Client: The target is the alkylated DNA repair dioxygenase AlkB, or possibly one domain of it. Its site is mostly helical, with greasy side chains lying among charged and polar ones. How does an 89-residue minibinder cover the greasy part without burying a charge unpaired?

Target: MTERFVSRHDEPLTSNDLEICQRALDGILARLKVGKDTEEAQRAAAIIIELYRQGVHQDKQLVELAAVARGVGNPD

Starting binder: SEKEEKERREEFAKPITKFLESMPDGVKDEEDFKKLAKILLMIVKFIENPEIALDFIEIALEILRELGPESEEVKELEELYEELKEEED

Predicted structure:
Amino acid sequence: MTERFVSRHDEPLTSNDLEICQRALDGILARLKVGKDTEEAQRAAAIIIELYRQGVHQDKQLVELAAVARGVGNPD
Amino acid sequence: SEKEEKERREEFAKPITKFLESMPDGVKDEEDFKKLAKILLMIVKFIENPEIALDFIEIALEILRELGPESEEVKELEELYEELKEEED
């Protein structure tokens, strides 16, 4: 039932968890037209990881909510 | 301007609404409500611009009060709202 649930604050994410977060990061960076090596990308990644730890496990939802957390001005 | 403010509020409401729709049975009980509220609280903490954070909290409170007005999470958002408003002064 609760197999390898990440139960605490600092538990490492599994490879499956990281794959979902990576897809979400790629998605939000593409949406915002932000490069991977920018400060914005680092903040987006942090937001996505924290959203994931709070229970948001769908990559599309991670993208949408992370955009809100950035205070979403789309720079286009 | 009022036009930009309205657009930003819609940008905040839409993702929150979509997240609500993705919940398996919607917000059907107190546990679903608390999960939503905790996520919204976490998002606020990542918003660095206090004007934008205040706008987000207003939208979050509008949604959360309709669903469960007396929760601890709503009160926490209200306290954070007032705290940020004081810092603007």

Consultant: We can take that mutant by mutant, comparing each with the reference, the best design up to that point. All the structures and binding outcomes here are computed predictions, not measurements.

Client: Take P15L. In the binder's first helix, P15 rests against target E64 and V68. What does the mutation do to binding?

Consultant: It is predicted to impair binding. No reliable bound arrangement emerges, so the reason is a guess: leucine may protrude too far where proline's compact ring fits.

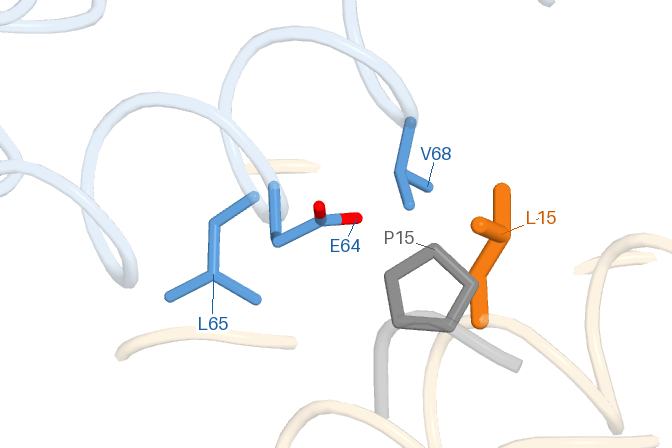
P15L near target E64, L65 and V68, with the old side chain gray, the new one orange and target residues blue. Dashes in these pictures mark polar contacts in a single prediction; the discussion ignores those that don't recur across predictions.

Client: How does K38R+F46Y affect affinity? Both are in the second helix, where K38 grazes target Q54 and F46 lies on target I47 and E50.

Consultant: Predicted affinity increases, and this mutant becomes the reference. R38 still only grazes Q54, Y46 keeps target I47 but leaves E50, and binder E48 stops packing on target R43. A hydroxyl may suit this partly polar edge, but the contacts don't explain the gain, and neither mutation can be credited alone.

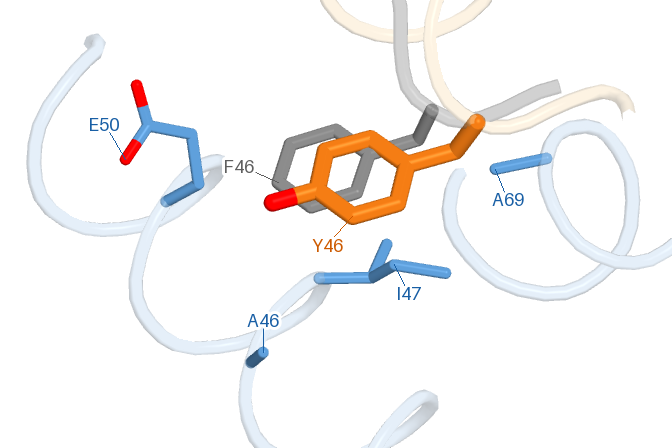
F46Y beside target A46, I47, E50 and A69.

Client: Binder Y46 now sits on target I47. Where does Y46W land relative to the reference?

Consultant: Below it, by prediction. Tryptophan touches target I47 and E50, but binder P15 loses target V68 and binder K35 loses target G55. The larger ring may nudge the binder away elsewhere.

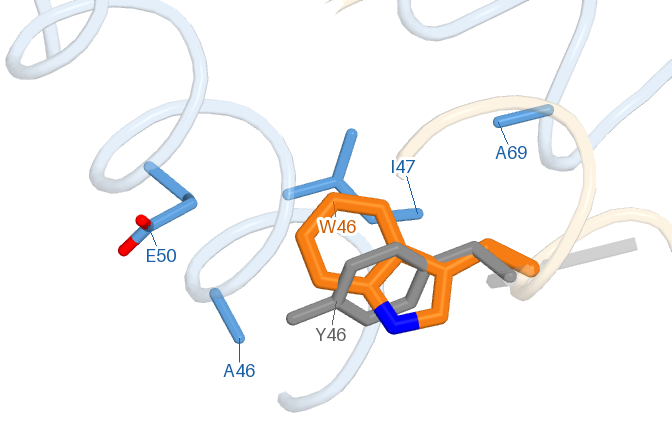
Y46W beside target A46, I47, E50 and A69.

Client: Back at binder P15, against target E64 and V68, what does P15Y do to binding?

Consultant: It severely impairs predicted binding, leaving no trustworthy placement. As with leucine, I suspect there is too little room.

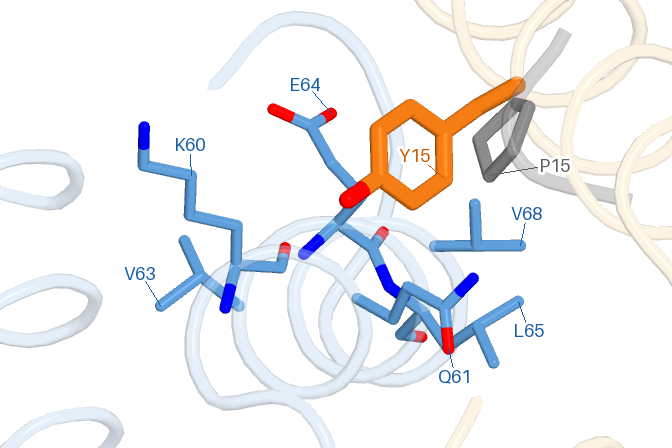
P15Y laid onto the earlier design's pose, with target K60, Q61, V63, E64, L65 and V68.

Client: S22, in the binder's first helix, hydrogen-bonds to target Q61. What is the effect of S22P on affinity?

Consultant: Computed affinity falls steeply, and the binder finds no dependable position. Proline lacks both the hydroxyl and the backbone NH, so it probably sacrifices that bond and strains the helix.

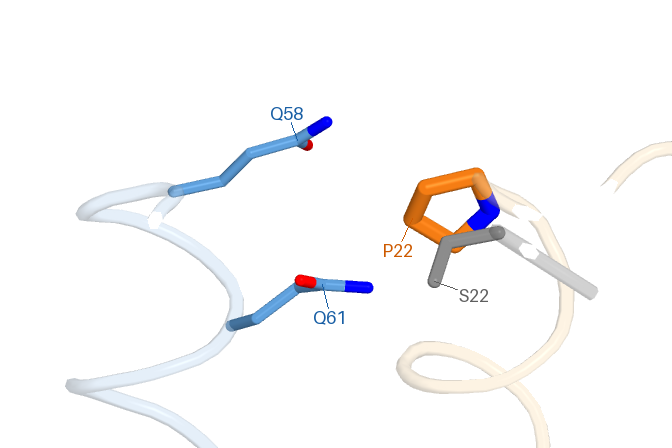
S22P near target Q58 and Q61.

Client: In the same helix, F19 covers target V56 and L65. Where does F19G land?

Consultant: Far below the reference in the predictions, without a convincing complex. Glycine presumably leaves that hydrophobic patch uncovered, and it also tends to loosen helices.

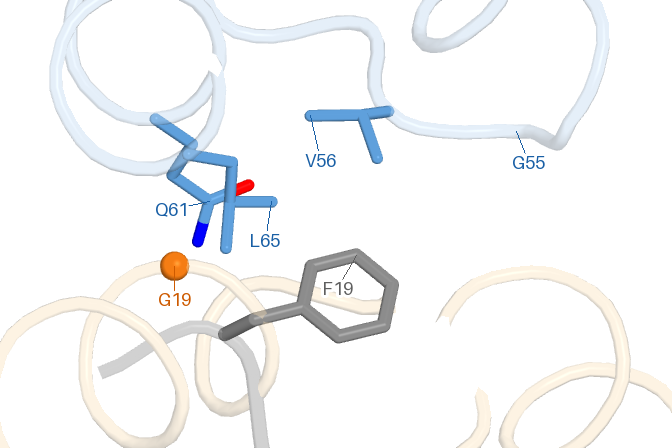
F19G laid onto the earlier design's pose, with target G55, V56, Q61 and L65.

Client: What does P15Y+K35A do to binding? P15 touches target E64 and V68, while K35, in the second helix, packs on target G55 and hydrogen-bonds to its backbone.

Consultant: It impairs modelled binding. The binder shifts, putting Y15 on target V68 and V72, and A35 on target F5. The drop is smaller than with P15Y alone, so shortening residue 35 may permit another seating, though one still inferior to the reference.

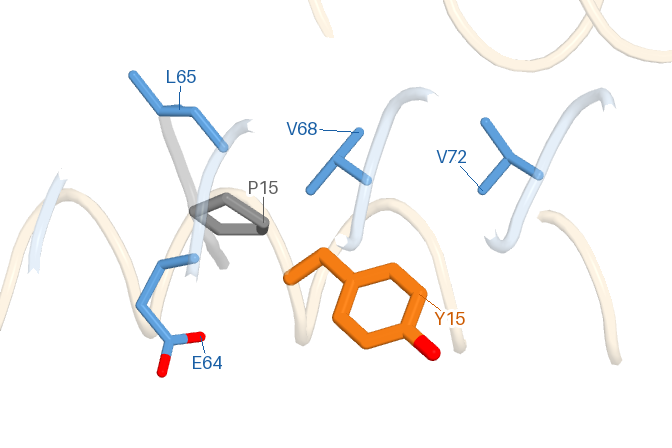
P15Y, from the mutant with K35A, near target E64, L65, V68 and V72.

Client: F12, in the first helix, lies across target V68 and V72. How does F12E affect affinity?

Consultant: Expected affinity decreases sharply, and no credible docking remains. Valines offer a carboxylate nothing in return for shedding its water, which likely makes it a poor substitute for the ring.

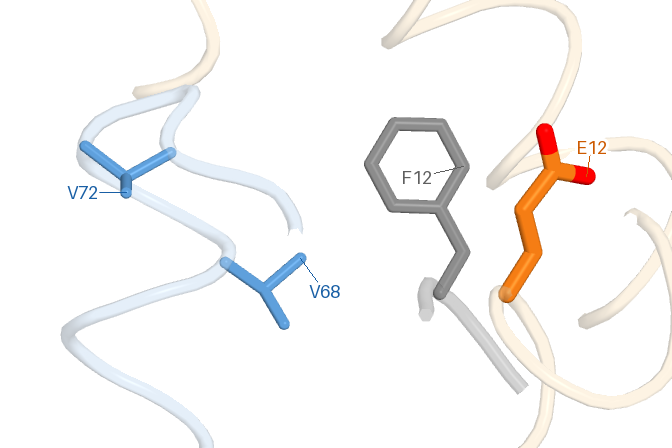
F12E near target V68 and V72.

Client: Where does P15Y+D29T land? P15 meets target E64 and V68, and binder D29 is a loop residue with no lasting target contact.

Consultant: It is predicted to fall below the reference, again with no reliable placement. The drop is milder than for P15Y alone, for reasons the contacts don't reveal.

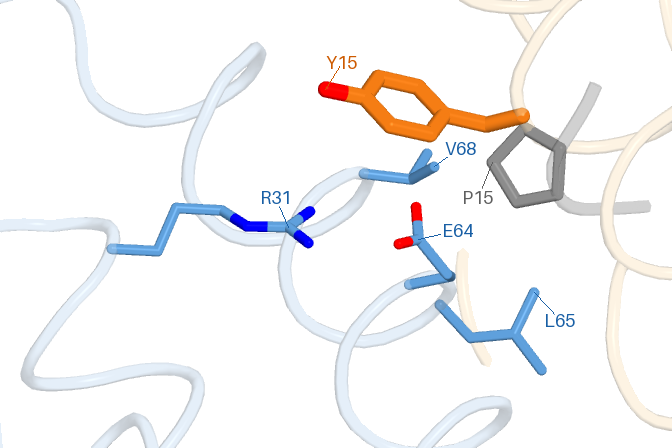
P15Y, from the mutant with D29T, with target R31, E64, L65 and V68.

Client: Binder E70 is also in a loop, with no consistent hold on the target. What does E70G do to binding?

Consultant: It leaves predicted binding about unchanged, so the reference stays. Glycine makes no stable contact either. Binder F12 loses target V72 and binder K35 loses target G55, apparently at little cost. This position is probably too remote to matter much.

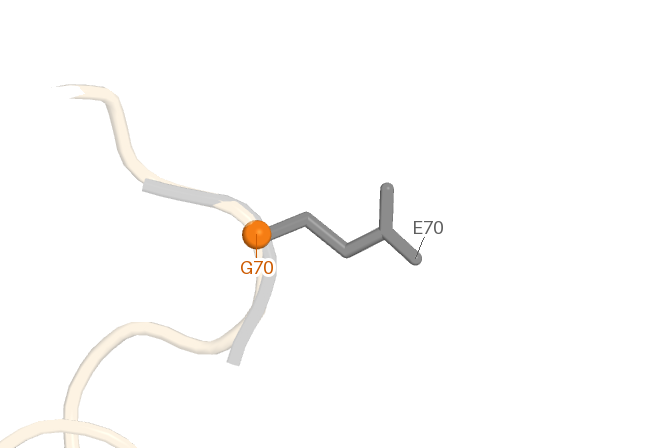
E70G, with no target residue close enough to draw.

Client: M42, in the second helix, packs against target E50 and L51. What is the effect of M42V on affinity?

Consultant: Computed affinity increases, and M42V joins the reference. Valine keeps the same partners, while binder R38 now packs on target Q54 and binder Y46 adds target A46 and E50. The shorter side chain plausibly lets its neighbours settle closer.

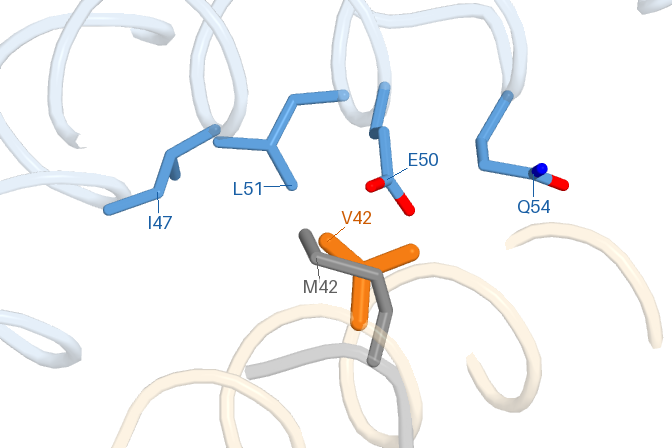
M42V among target I47, E50, L51 and Q54.

Client: Binder F19 now touches target V56, Q61 and L65. Where does F19V land?

Consultant: Below the reference, as modelled. Valine reaches only L65, and the binder shifts. Binder P15 and I47 pick up target V72, but F12 loses target V68 and I43 loses target L65. Binder S22 trades its side-chain hydrogen bond to Q61 for one involving backbone. Together with the glycine result, this suggests the patch needs a large hydrophobic group.

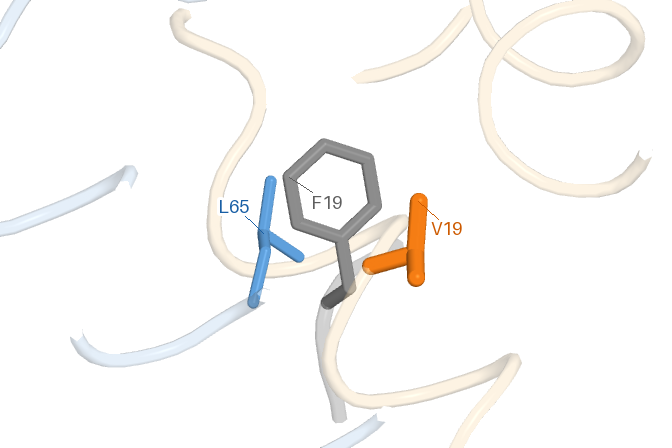
F19V near target L65, with the old binder laid onto the new pose.

Client: Binder K35 leans on target G55. What does K35S do to binding?

Consultant: It enhances predicted binding and is carried into the reference. Serine merely brushes target Q54. Farther off, binder E11 gains target V72, and binder F12 and I47 gain target G73, with I47 leaving target A69. Removing the long lysine may let the binder tilt toward the end of that target helix.

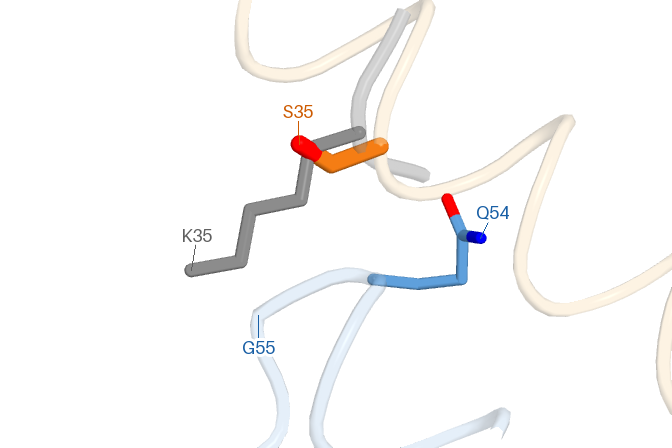
K35S near target Q54 and G55.

Client: E11, in the binder's first helix, now packs on target V72. How does E11R affect affinity?

Consultant: Predicted affinity decreases. Arginine holds no steady contact, binder F12, I47 and I52 all lose target G73, and binder I47 returns to target A69. The longer, oppositely charged side chain may undo the closer seating, though the contacts show no specific repulsion.

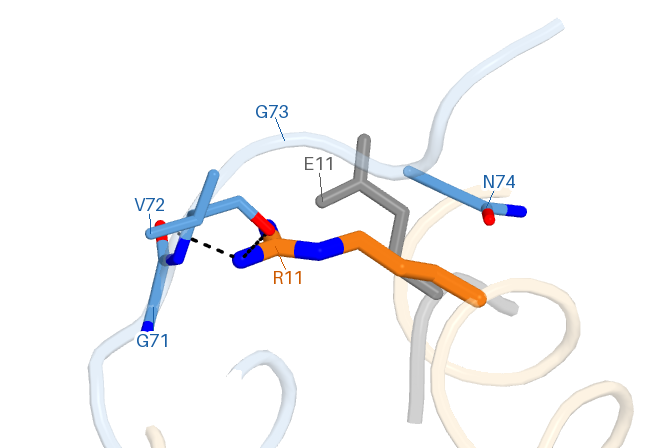
E11R near target G71, V72, G73 and N74.

Client: I43, in the second helix, nestles against target L65, V68 and A69. Where does I43V land?

Consultant: The prediction puts it below the reference. Valine keeps those partners, and binder I39 and I47 gain target Q54 and A69 respectively. But binder F19 loses target L65, and binder F12 and I47 lose target G73. Isoleucine's extra carbon probably helps set the fit around it.

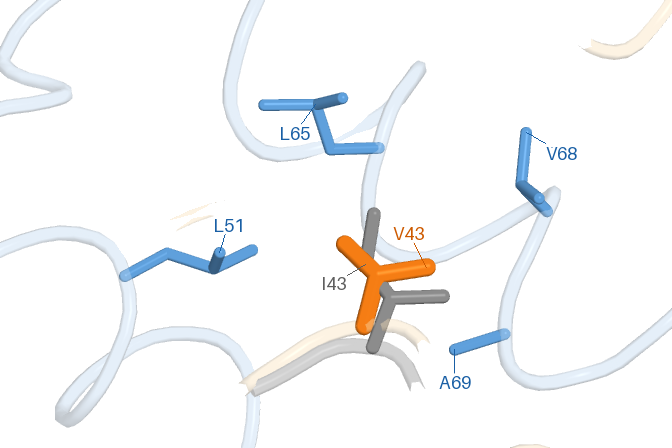
I43V among target L51, L65, V68 and A69.

Client: Binder E48, in a loop, now forms a salt bridge with target R70. What does E48Q do to binding?

Consultant: It greatly impairs modelled binding. Glutamine only skims target R43. Binder Y46 loses its backbone hydrogen bond to R70, and binder E11 and F12 lose target V72 and G73 respectively. Glutamine is nearly glutamate's size, so the charge is probably what anchors this loop.

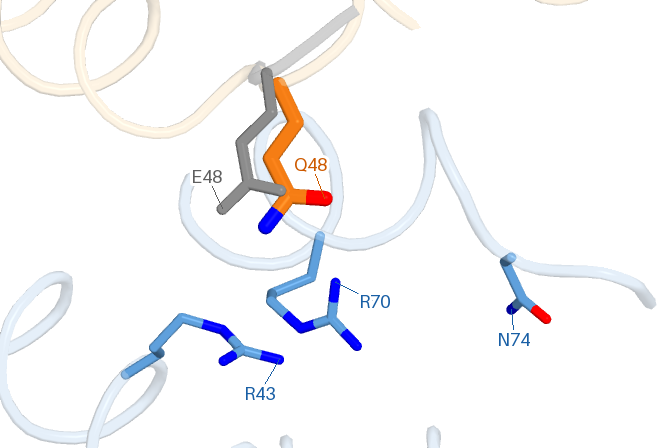
E48Q near target R43, R70 and N74.

Client: I52, in the third helix, rests on target G73 and P75. What is the effect of I52L on affinity?

Consultant: Expected affinity decreases. Leucine moves onto target V72, and binder I47 loses target G73. The two side chains are isomers, so the position of the branch likely matters.

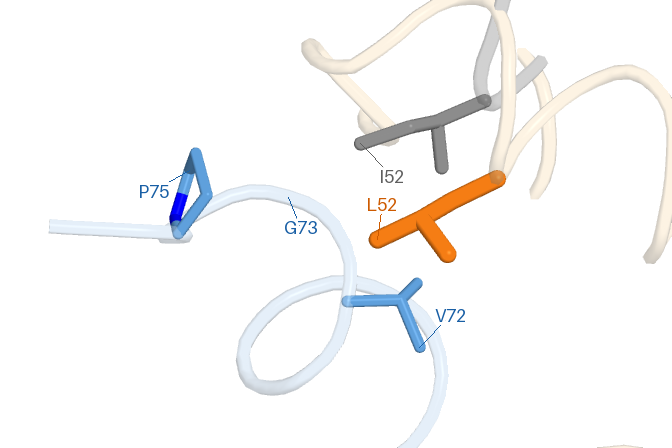
I52L near target V72, G73 and P75.

Client: Which design is best overall?

Consultant: The one carrying K35S+K38R+M42V+F46Y. Its predicted binding is far better than the starting binder's, and its interface is modelled with confidence.

Final binder: SEKEEKERREEFAKPITKFLESMPDGVKDEEDFKSLARILLVIVKYIENPEIALDFIEIALEILRELGPESEEVKELEELYEELKEEED

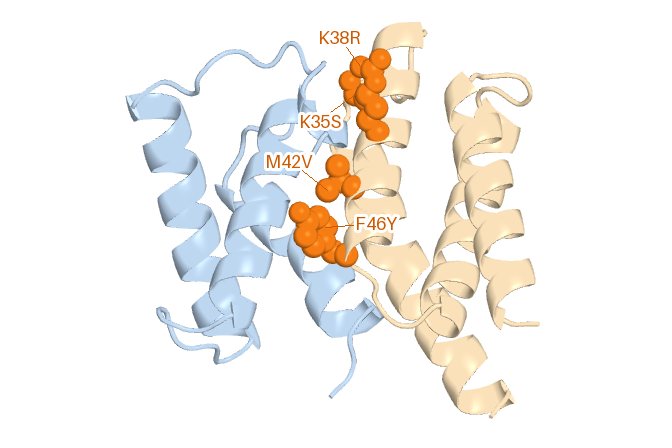
The whole final complex, target pale blue and binder pale orange, with side chains that differ from the start as orange spheres.

Client: So what does this target want from a binder?

Consultant: The predictions favor a closely fitted hydrophobic centre: binder F12 over target V68, V72 and G73, F19 over target V56, Q61 and L65, and I43 against target L65, V68 and A69. Compact P15 suits target V68, and I52 suits target G73 and P75. Binder I39, I47 and F56 add packing, though no mutant tests them.

Around that centre, they favor matched polar partners, notably a negative charge at binder 48 for target R70, and serine at 22 for target Q61. Binder Y46 packs on target A46 and I47 and hydrogen-bonds to target E50, which also forms a salt bridge with binder K45. Binder R38 lies on target Q54, though its contribution is never separated from that of Y46. Shorter side chains, serine at 35 and valine at 42, appear to let the surfaces close.

The predictions disfavor bulk at binder 15, tryptophan at 46, shrinking 19 or 43, glutamate at 12, arginine at 11, proline at 22, leucine at 52 and loss of the charge at 48.